User: What chemical problem does this site pose for an antibody?

Reply: The target, a phage integrase SAM-like domain-containing protein from Pseudozobellia thermophila, presents a mostly helical surface where aromatic side chains lie among acidic and basic ones. A binder must cover the greasy parts without stranding charges. Structures and binding effects here are all computed, not measured.

User: Here are the sequences, numbered sequentially along each chain.

Target: MHLSGNTLTDIVETKDHYVLLQRLGRNRSDIHQFMAKLSSYMGEPRTHGQFKRFNRLRQMAKDLVVSNEEIGSTVRHGHNEFYISGLYQKHLARFKSFAHEVSDYLGELKEG

Starting VH and VL: VH: EVKLVESGGDLVKPGGSLKLSCAASGFTFSSYGMSWVRQTPDKRLEWVATINSGGSSTYYPDSVKGRFTISRDNAKNTLYLQMSSLKSEDTAMYYCARLSRASSSAMDYWGQGTTVTVSS VL: DIELTQSPSSLTVTAGEKVTMSCKSSQSSSLSVNNDVLLTWYQQKPGQPPKLLIYWADERESGVPDRFTGSGSGRDFTLTISSVQAEDLAVYYCQNFDDGITTFGAGTKLELK

Co-folded model of the target and the binder:
Amino acid sequence: MHLSGNTLTDIVETKDHYVLLQRLGRNRSDIHQFMAKLSSYMGEPRTHGQFKRFNRLRQMAKDLVVSNEEIGSTVRHGHNEFYISGLYQKHLARFKSFAHEVSDYLGELKEG
Amino acid sequence: EVKLVESGGDLVKPGGSLKLSCAASGFTFSSYGMSWVRQTPDKRLEWVATINSGGSSTYYPDSVKGRFTISRDNAKNTLYLQMSSLKSEDTAMYYCARLSRASSSAMDYWGQGTTVTVSS
Amino acid sequence: DIELTQSPSSLTVTAGEKVTMSCKSSQSSSLSVNNDVLLTWYQQKPGQPPKLLIYWADERESGVPDRFTGSGSGRDFTLTISSVQAEDLAVYYCQNFDDGITTFGAGTKLELK
């Protein structure tokens, strides 16, 4: 069980899984923040092209939530740490691309 | 300028022991997982051992499990492979390799290798 | 245990030709996270250690020329060199990683006429 004591041994032994689950939780919160921006008045598409981008971005967000949950499940089932770390790094790359595209989309709407 | 330099390869008799070292420089050694990979005389590559960045987890194929021990000293930027109960099939060039942070299983830098020959 | 079968075992081609080589895995990953596969390609020139070319089946390592392309999914993976150069003379190895176990293919040797 996780202990919140001051011993370095306790922190080191639980830290890799605990740290990764915390990072997944923060990433899930970030995904939802971008989804909220996308679903706000600021994200409302006005043209057919914007509507297509909006729907694609919504689908990317859903896929990121699923990926986050599947990686979390993999961590909890005790699969190899290098496998989990690789999956997480590739997931973060996808998240960063999504966040950039959302920002570009919202920037376009502001100008238009 | 990532640099990995293996040493300690030698001629040993079957049943013998040998310890290989790999000196790392040009990167933060304690932030990377590391592996040993050997290349046999027929040029096949065989994974030998992997250790995580902190040294708390080690992994081996069945062919060497119980005979080889991977370890690291993060204060000295050095990776080790302790080999025992050596067999003729352990004859190979032994490479030290750094695991990529982008993939965690891809080996993005390799040393020059050190040769182990197991022969009576 | 996963086996990787590389084919062909050797190729002889003329500079400028397109080259394709195969790496086939004996089983697929049991995890279904976006069909991502830890499949890696290495180049080993004579007298040198292996050099990383491709990871995650299709991502080029920094500094690797665009003529190298990785592709494939499931069990079947391909390395393509769109226009072979003289410096591409090497043995090419694939590597699989599945839940802690690393396996290499036997290699494909590329020679130039």

Is the first candidate, VH A102→V + VL T102→Y, bad news for binding?

Reply: No, predicted binding rises, and this becomes the baseline. VH position 102 only grazes target Q89 before and after, and VL position 102 stays out of contact, so neither explains the gain directly. The pose shifts, however: VH S104 gains hydrogen bonds to the backbone of target F82 and G86, and the VH R101 backbone bonds to Q89, while some VL packing is lost.

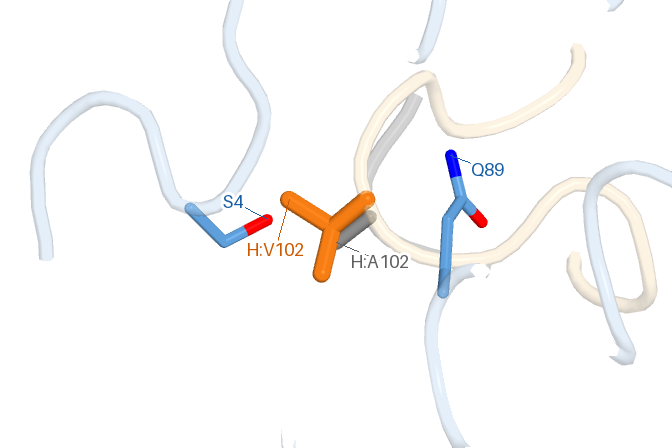
VH A102→V near target S4 and Q89, with the old binder overlaid on the new pose, the old side chain gray, the new orange and target residues blue. These views use one predicted model apiece and draw its polar contacts as dashes; the text counts only contacts that most of the models share.

User: How does VH S104→D + VL F97→Y fare against the baseline?

Reply: Far worse in the prediction. With no reliable pose, the new contacts are unknown. VH S104 bonds to target backbone, where aspartate would probably bury a charge. VL F97 packs against target F82 and Y83, where an added hydroxyl may not fit. Either could be responsible.

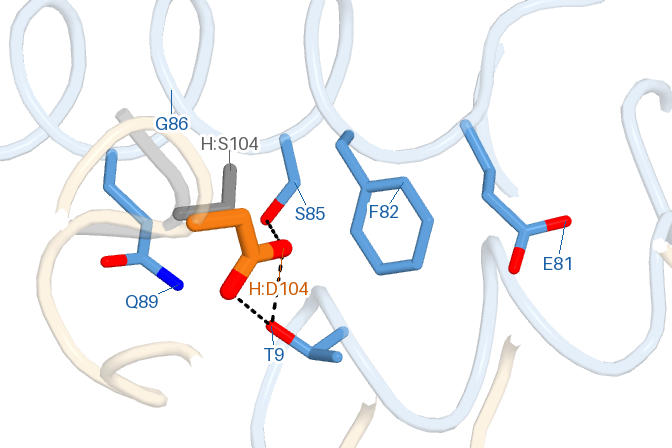
VH S104→D with target T9, E81, F82, S85, G86 and Q89.

User: Does VH S103→V + VL V33→N compromise binding?

Reply: No, it is a predicted improvement, and both mutations carry forward. VH position 103 loses its faint contact with target Q89. VL V33 lies against target D63, V66 and S67, with backbone bonds to E70 and R94; asparagine instead hydrogen-bonds to the D63 backbone. Neighboring VL N35 and D36 gain bonds to target K90 and S67. An amide may suit this polar patch, but other bonds disappear and neither mutation is isolated.

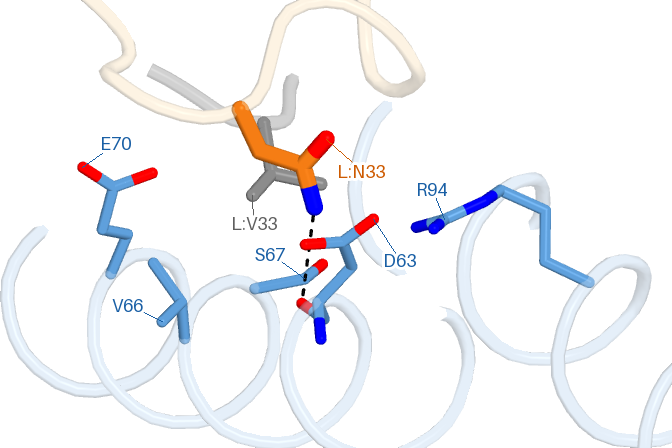
VL V33→N with target D63, V66, S67, E70 and R94.

User: What would you expect VH S104→K + VL W56→E to do to binding?

Reply: Probably weaken it greatly, and no dependable pose emerges. Lysine is likely too long for the serine's place against target backbone. Glutamate might pair with target K90, but it removes the broad ring that VL W56 lays across Q89, K90 and A93.

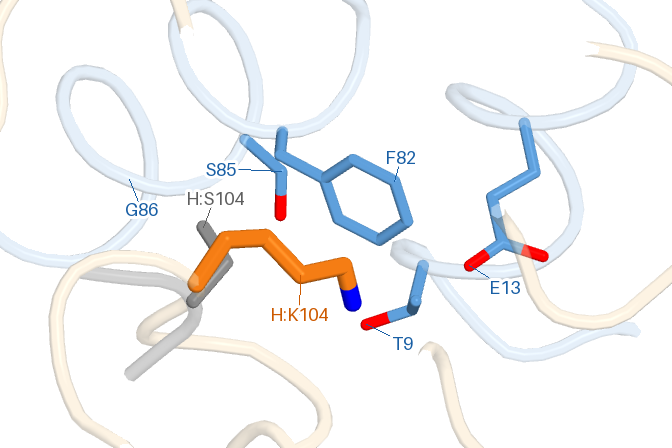
VH S104→K, overlaid on the earlier pose, with target T9, E13, F82, S85 and G86.

User: Is VH S104→G + VL D99→S an improvement?

Reply: No, a predicted regression. Glycine loses the serine's bonds to the target F82 and G86 backbone and only brushes F82. VL D99 bonds to target H79 and Y83, whereas serine merely skims Y83. Both mutations remove polar contacts, so both may contribute.

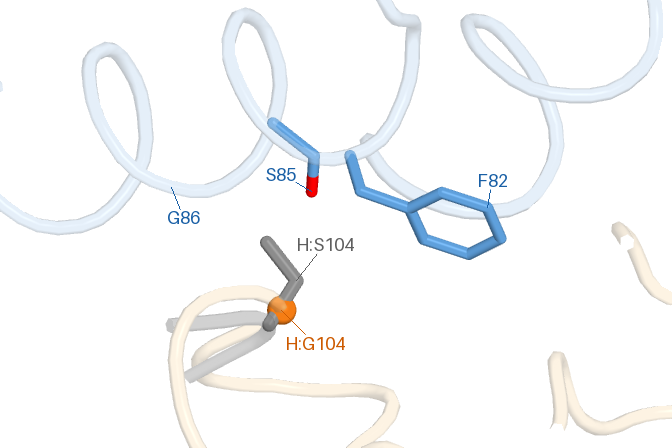
VH S104→G with target F82, S85 and G86.

User: Is VH S57→G + VH L99→I + VL F97→L + VL D98→W bad news?

Reply: No, modelled binding rises, and all four join the baseline. VH G57 gives up a hydrogen bond to target E81, while VH I99 still packs on F82. VL L97 keeps Y83 but leaves F82, and VL W98 trades a bond to Y83 for a glancing contact. Those losses don't explain a gain. The benefit may come from VH S104, which now also reaches target I11 and Q89.

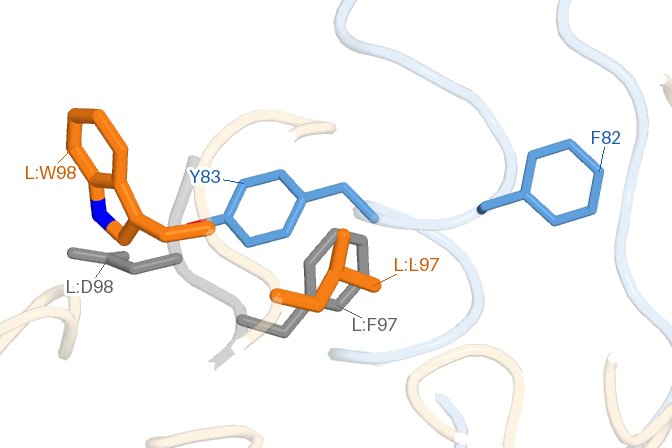
VL F97→L + VL D98→W with target F82 and Y83.

User: How does VH S56→R + VH Y59→N compare?

Reply: About equally in the prediction, so the baseline stays. VH R56 turns a faint contact with target E13 into a salt bridge. VH Y59 covers target N80, E81 and F82 and bonds to E81, while asparagine hardly reaches N80. The new charge pair may offset the lost ring.

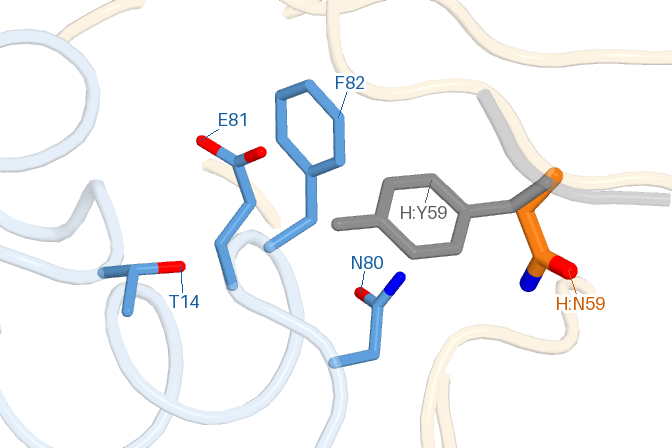
VH Y59→N with target T14, N80, E81 and F82.

User: Does VH S104→G + VL S32→D compromise binding?

Reply: Yes, it is predicted to. Glycine forfeits the serine's packing on target I11 and F82 and its bonds to F82, G86 and Q89. VL S32 hydrogen-bonds to target E70, whereas aspartate loses contact, plausibly through charge repulsion. Glycine at VH 104 does worse with either partner mutation, suggesting that the hydroxyl matters.

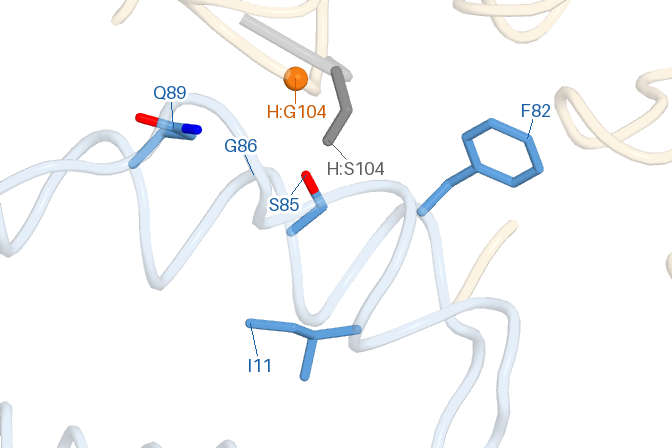
VH S104→G with target I11, F82, S85, G86 and Q89.

User: What should VL L31→G + VL N34→D do?

Reply: Probably nothing to binding strength, so the baseline holds. Glycine drops the leucine's packing on target E70 and L87. VL position 34 leaves target D63, as a new acid might, and bonds to K90 through its backbone. This loop appears able to trade contacts at little cost.

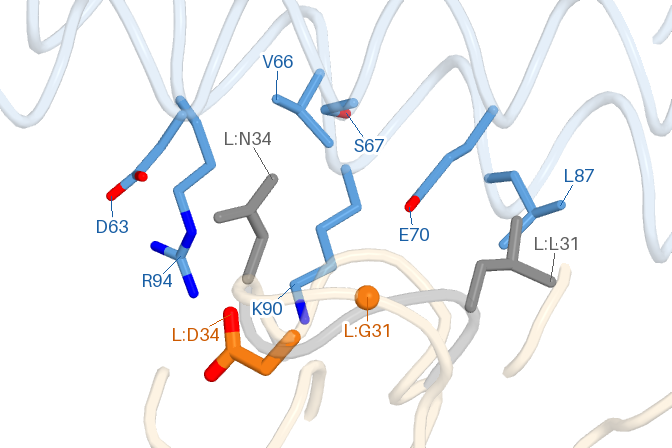
VL L31→G + VL N34→D with target D63, V66, S67, E70, L87, K90 and R94.

User: Does VL W56→S + VL D99→F improve binding?

Reply: No, the prediction is a large regression. Serine hardly touches target K90, leaving the tryptophan's patch on Q89, K90 and A93 uncovered. VL F99 packs on target H79 and Y83 but cannot keep the aspartate's bond to H79. VH S104 also loses its I11 packing and a bond to Q89. Both candidates lacking VL W56 fall far, which points to that ring without isolating it.

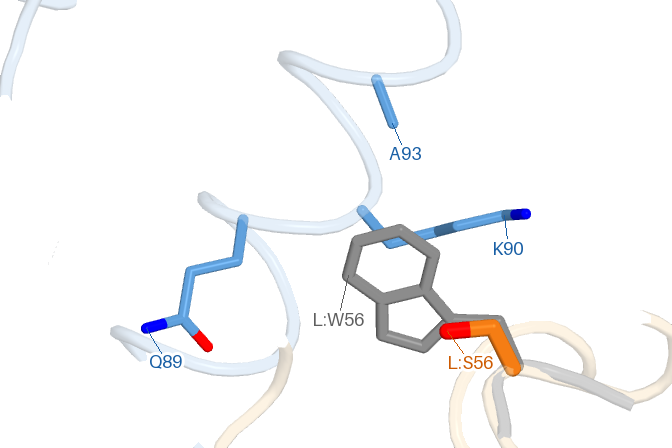
VL W56→S with target Q89, K90 and A93.

User: Is VH V102→Q + VL S32→G bad news?

Reply: No, the computed news is neutral, and the baseline stands. VH V102 only skims target T9 and Q89, while glutamine hydrogen-bonds to T9 and D10. VL G32 loses the bonds to target E70. These changes may cancel, or both may matter little.

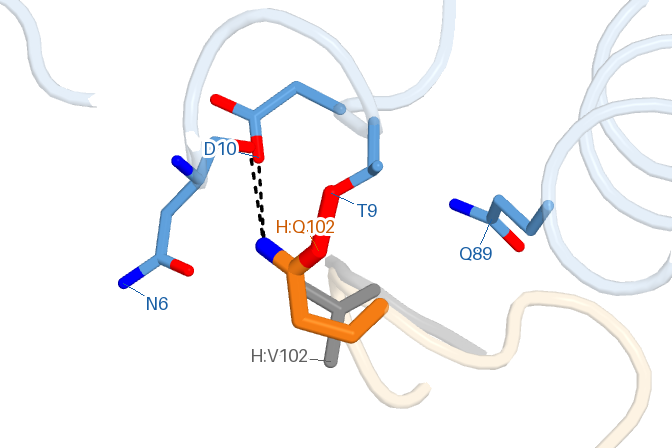
VH V102→Q with target N6, T9, D10 and Q89.

User: How does VH V102→Y + VL D36→E fare?

Reply: About equally in the model, so neither is kept. Tyrosine replaces the valine's light contacts with packing on target L8. VL D36 scarcely reaches target K90, while the longer glutamate forms salt bridges with K90 and R94. Such pairs may add little if water already satisfies the charges.

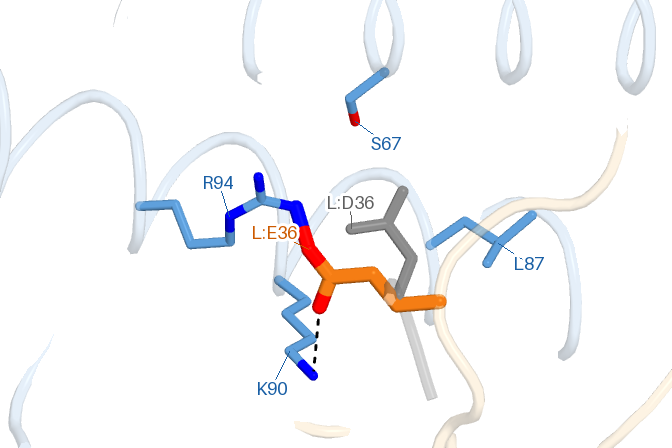
VL D36→E with target S67, L87, K90 and R94.

User: Does VH V103→T + VL S32→R compromise binding?

Reply: Yes, predicted binding drops. VH position 103 stays marginal, grazing target Q89 and now G86. Despite its opposite charge, VL R32 barely meets target E70, losing the serine's bonds. VH S104 also moves off target I11 and F82 toward S85. Since losing the E70 bonds is tolerated in the VL G32 candidate, this displacement may be the greater cost.

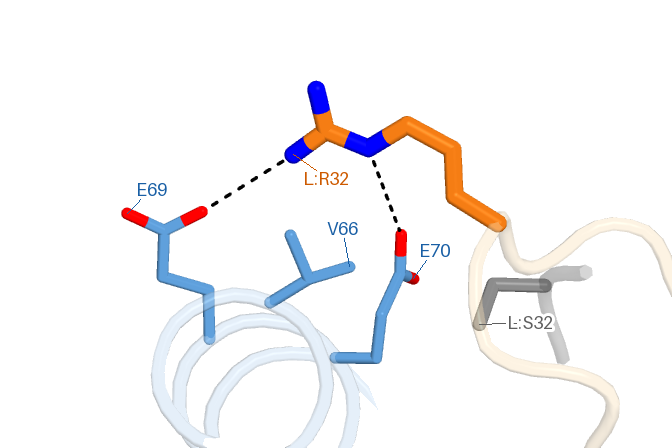
VL S32→R with target V66, E69 and E70.

User: What do you expect from VH V102→A + VL L31→P + VL N34→L + VL E61→D?

Reply: Probably no change in binding. VH A102 skims the same target residues as valine, and VL position 61 stays out of contact. VL P31 keeps target E70 but loses L87. VL L34 exchanges a bond to target D63 for packing on V66 and a backbone bond to R94, again suggesting an adaptable loop.

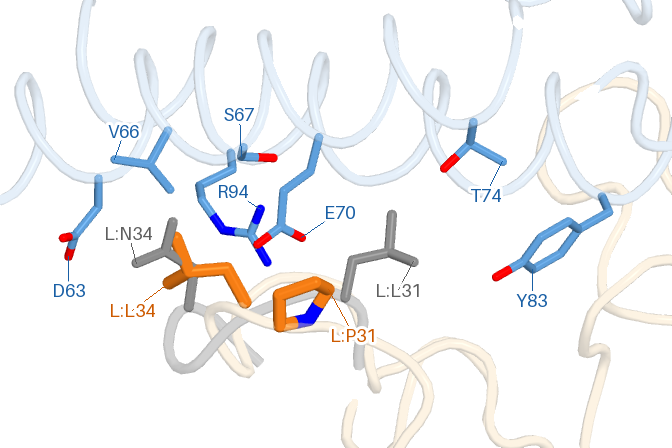
VL L31→P + VL N34→L with target D63, V66, S67, E70, T74, Y83 and R94.

User: Which design is best overall?

Reply: The standing baseline, with a confidently modelled interface and far better predicted binding than the start. It carries VH S57→G + L99→I + A102→V + S103→V and VL V33→N + F97→L + D98→W + T102→Y.

Its sequences: VH: EVKLVESGGDLVKPGGSLKLSCAASGFTFSSYGMSWVRQTPDKRLEWVATINSGGSGTYYPDSVKGRFTISRDNAKNTLYLQMSSLKSEDTAMYYCARISRVVSSAMDYWGQGTTVTVSS VL: DIELTQSPSSLTVTAGEKVTMSCKSSQSSSLSNNNDVLLTWYQQKPGQPPKLLIYWADERESGVPDRFTGSGSGRDFTLTISSVQAEDLAVYYCQNLWDGIYTFGAGTKLELK

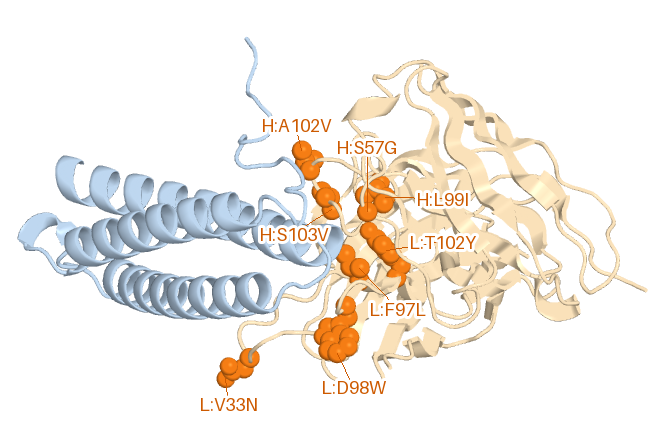
The final complex, with the target pale blue, the binder pale orange and side chains that differ from the start as orange spheres.

User: What does this target want from a binder?

Reply: The predictions favor a small hydroxyl side chain at VH 104, bonding to target Q89 and the F82 and G86 backbone, and a broad aromatic at VL 56 over Q89, K90 and A93. They favor nonpolar cover for target F82 and Y83, supplied by VH Y59 and I99 and VL L38 and L97. Polar partners complete the interface: VH N52 for target E81, VH R101 for D10 and VL D99 for H79.

VH 102 and VL 31 and 34 appear tolerant, and candidates adding salt bridges at VH 56 or VL 36 bring no net predicted gain. The predictions argue against charge or glycine at VH 104, shrinking VL W56, replacing VL D99 and placing charge at VL 32, though each of those mutations appears only alongside another.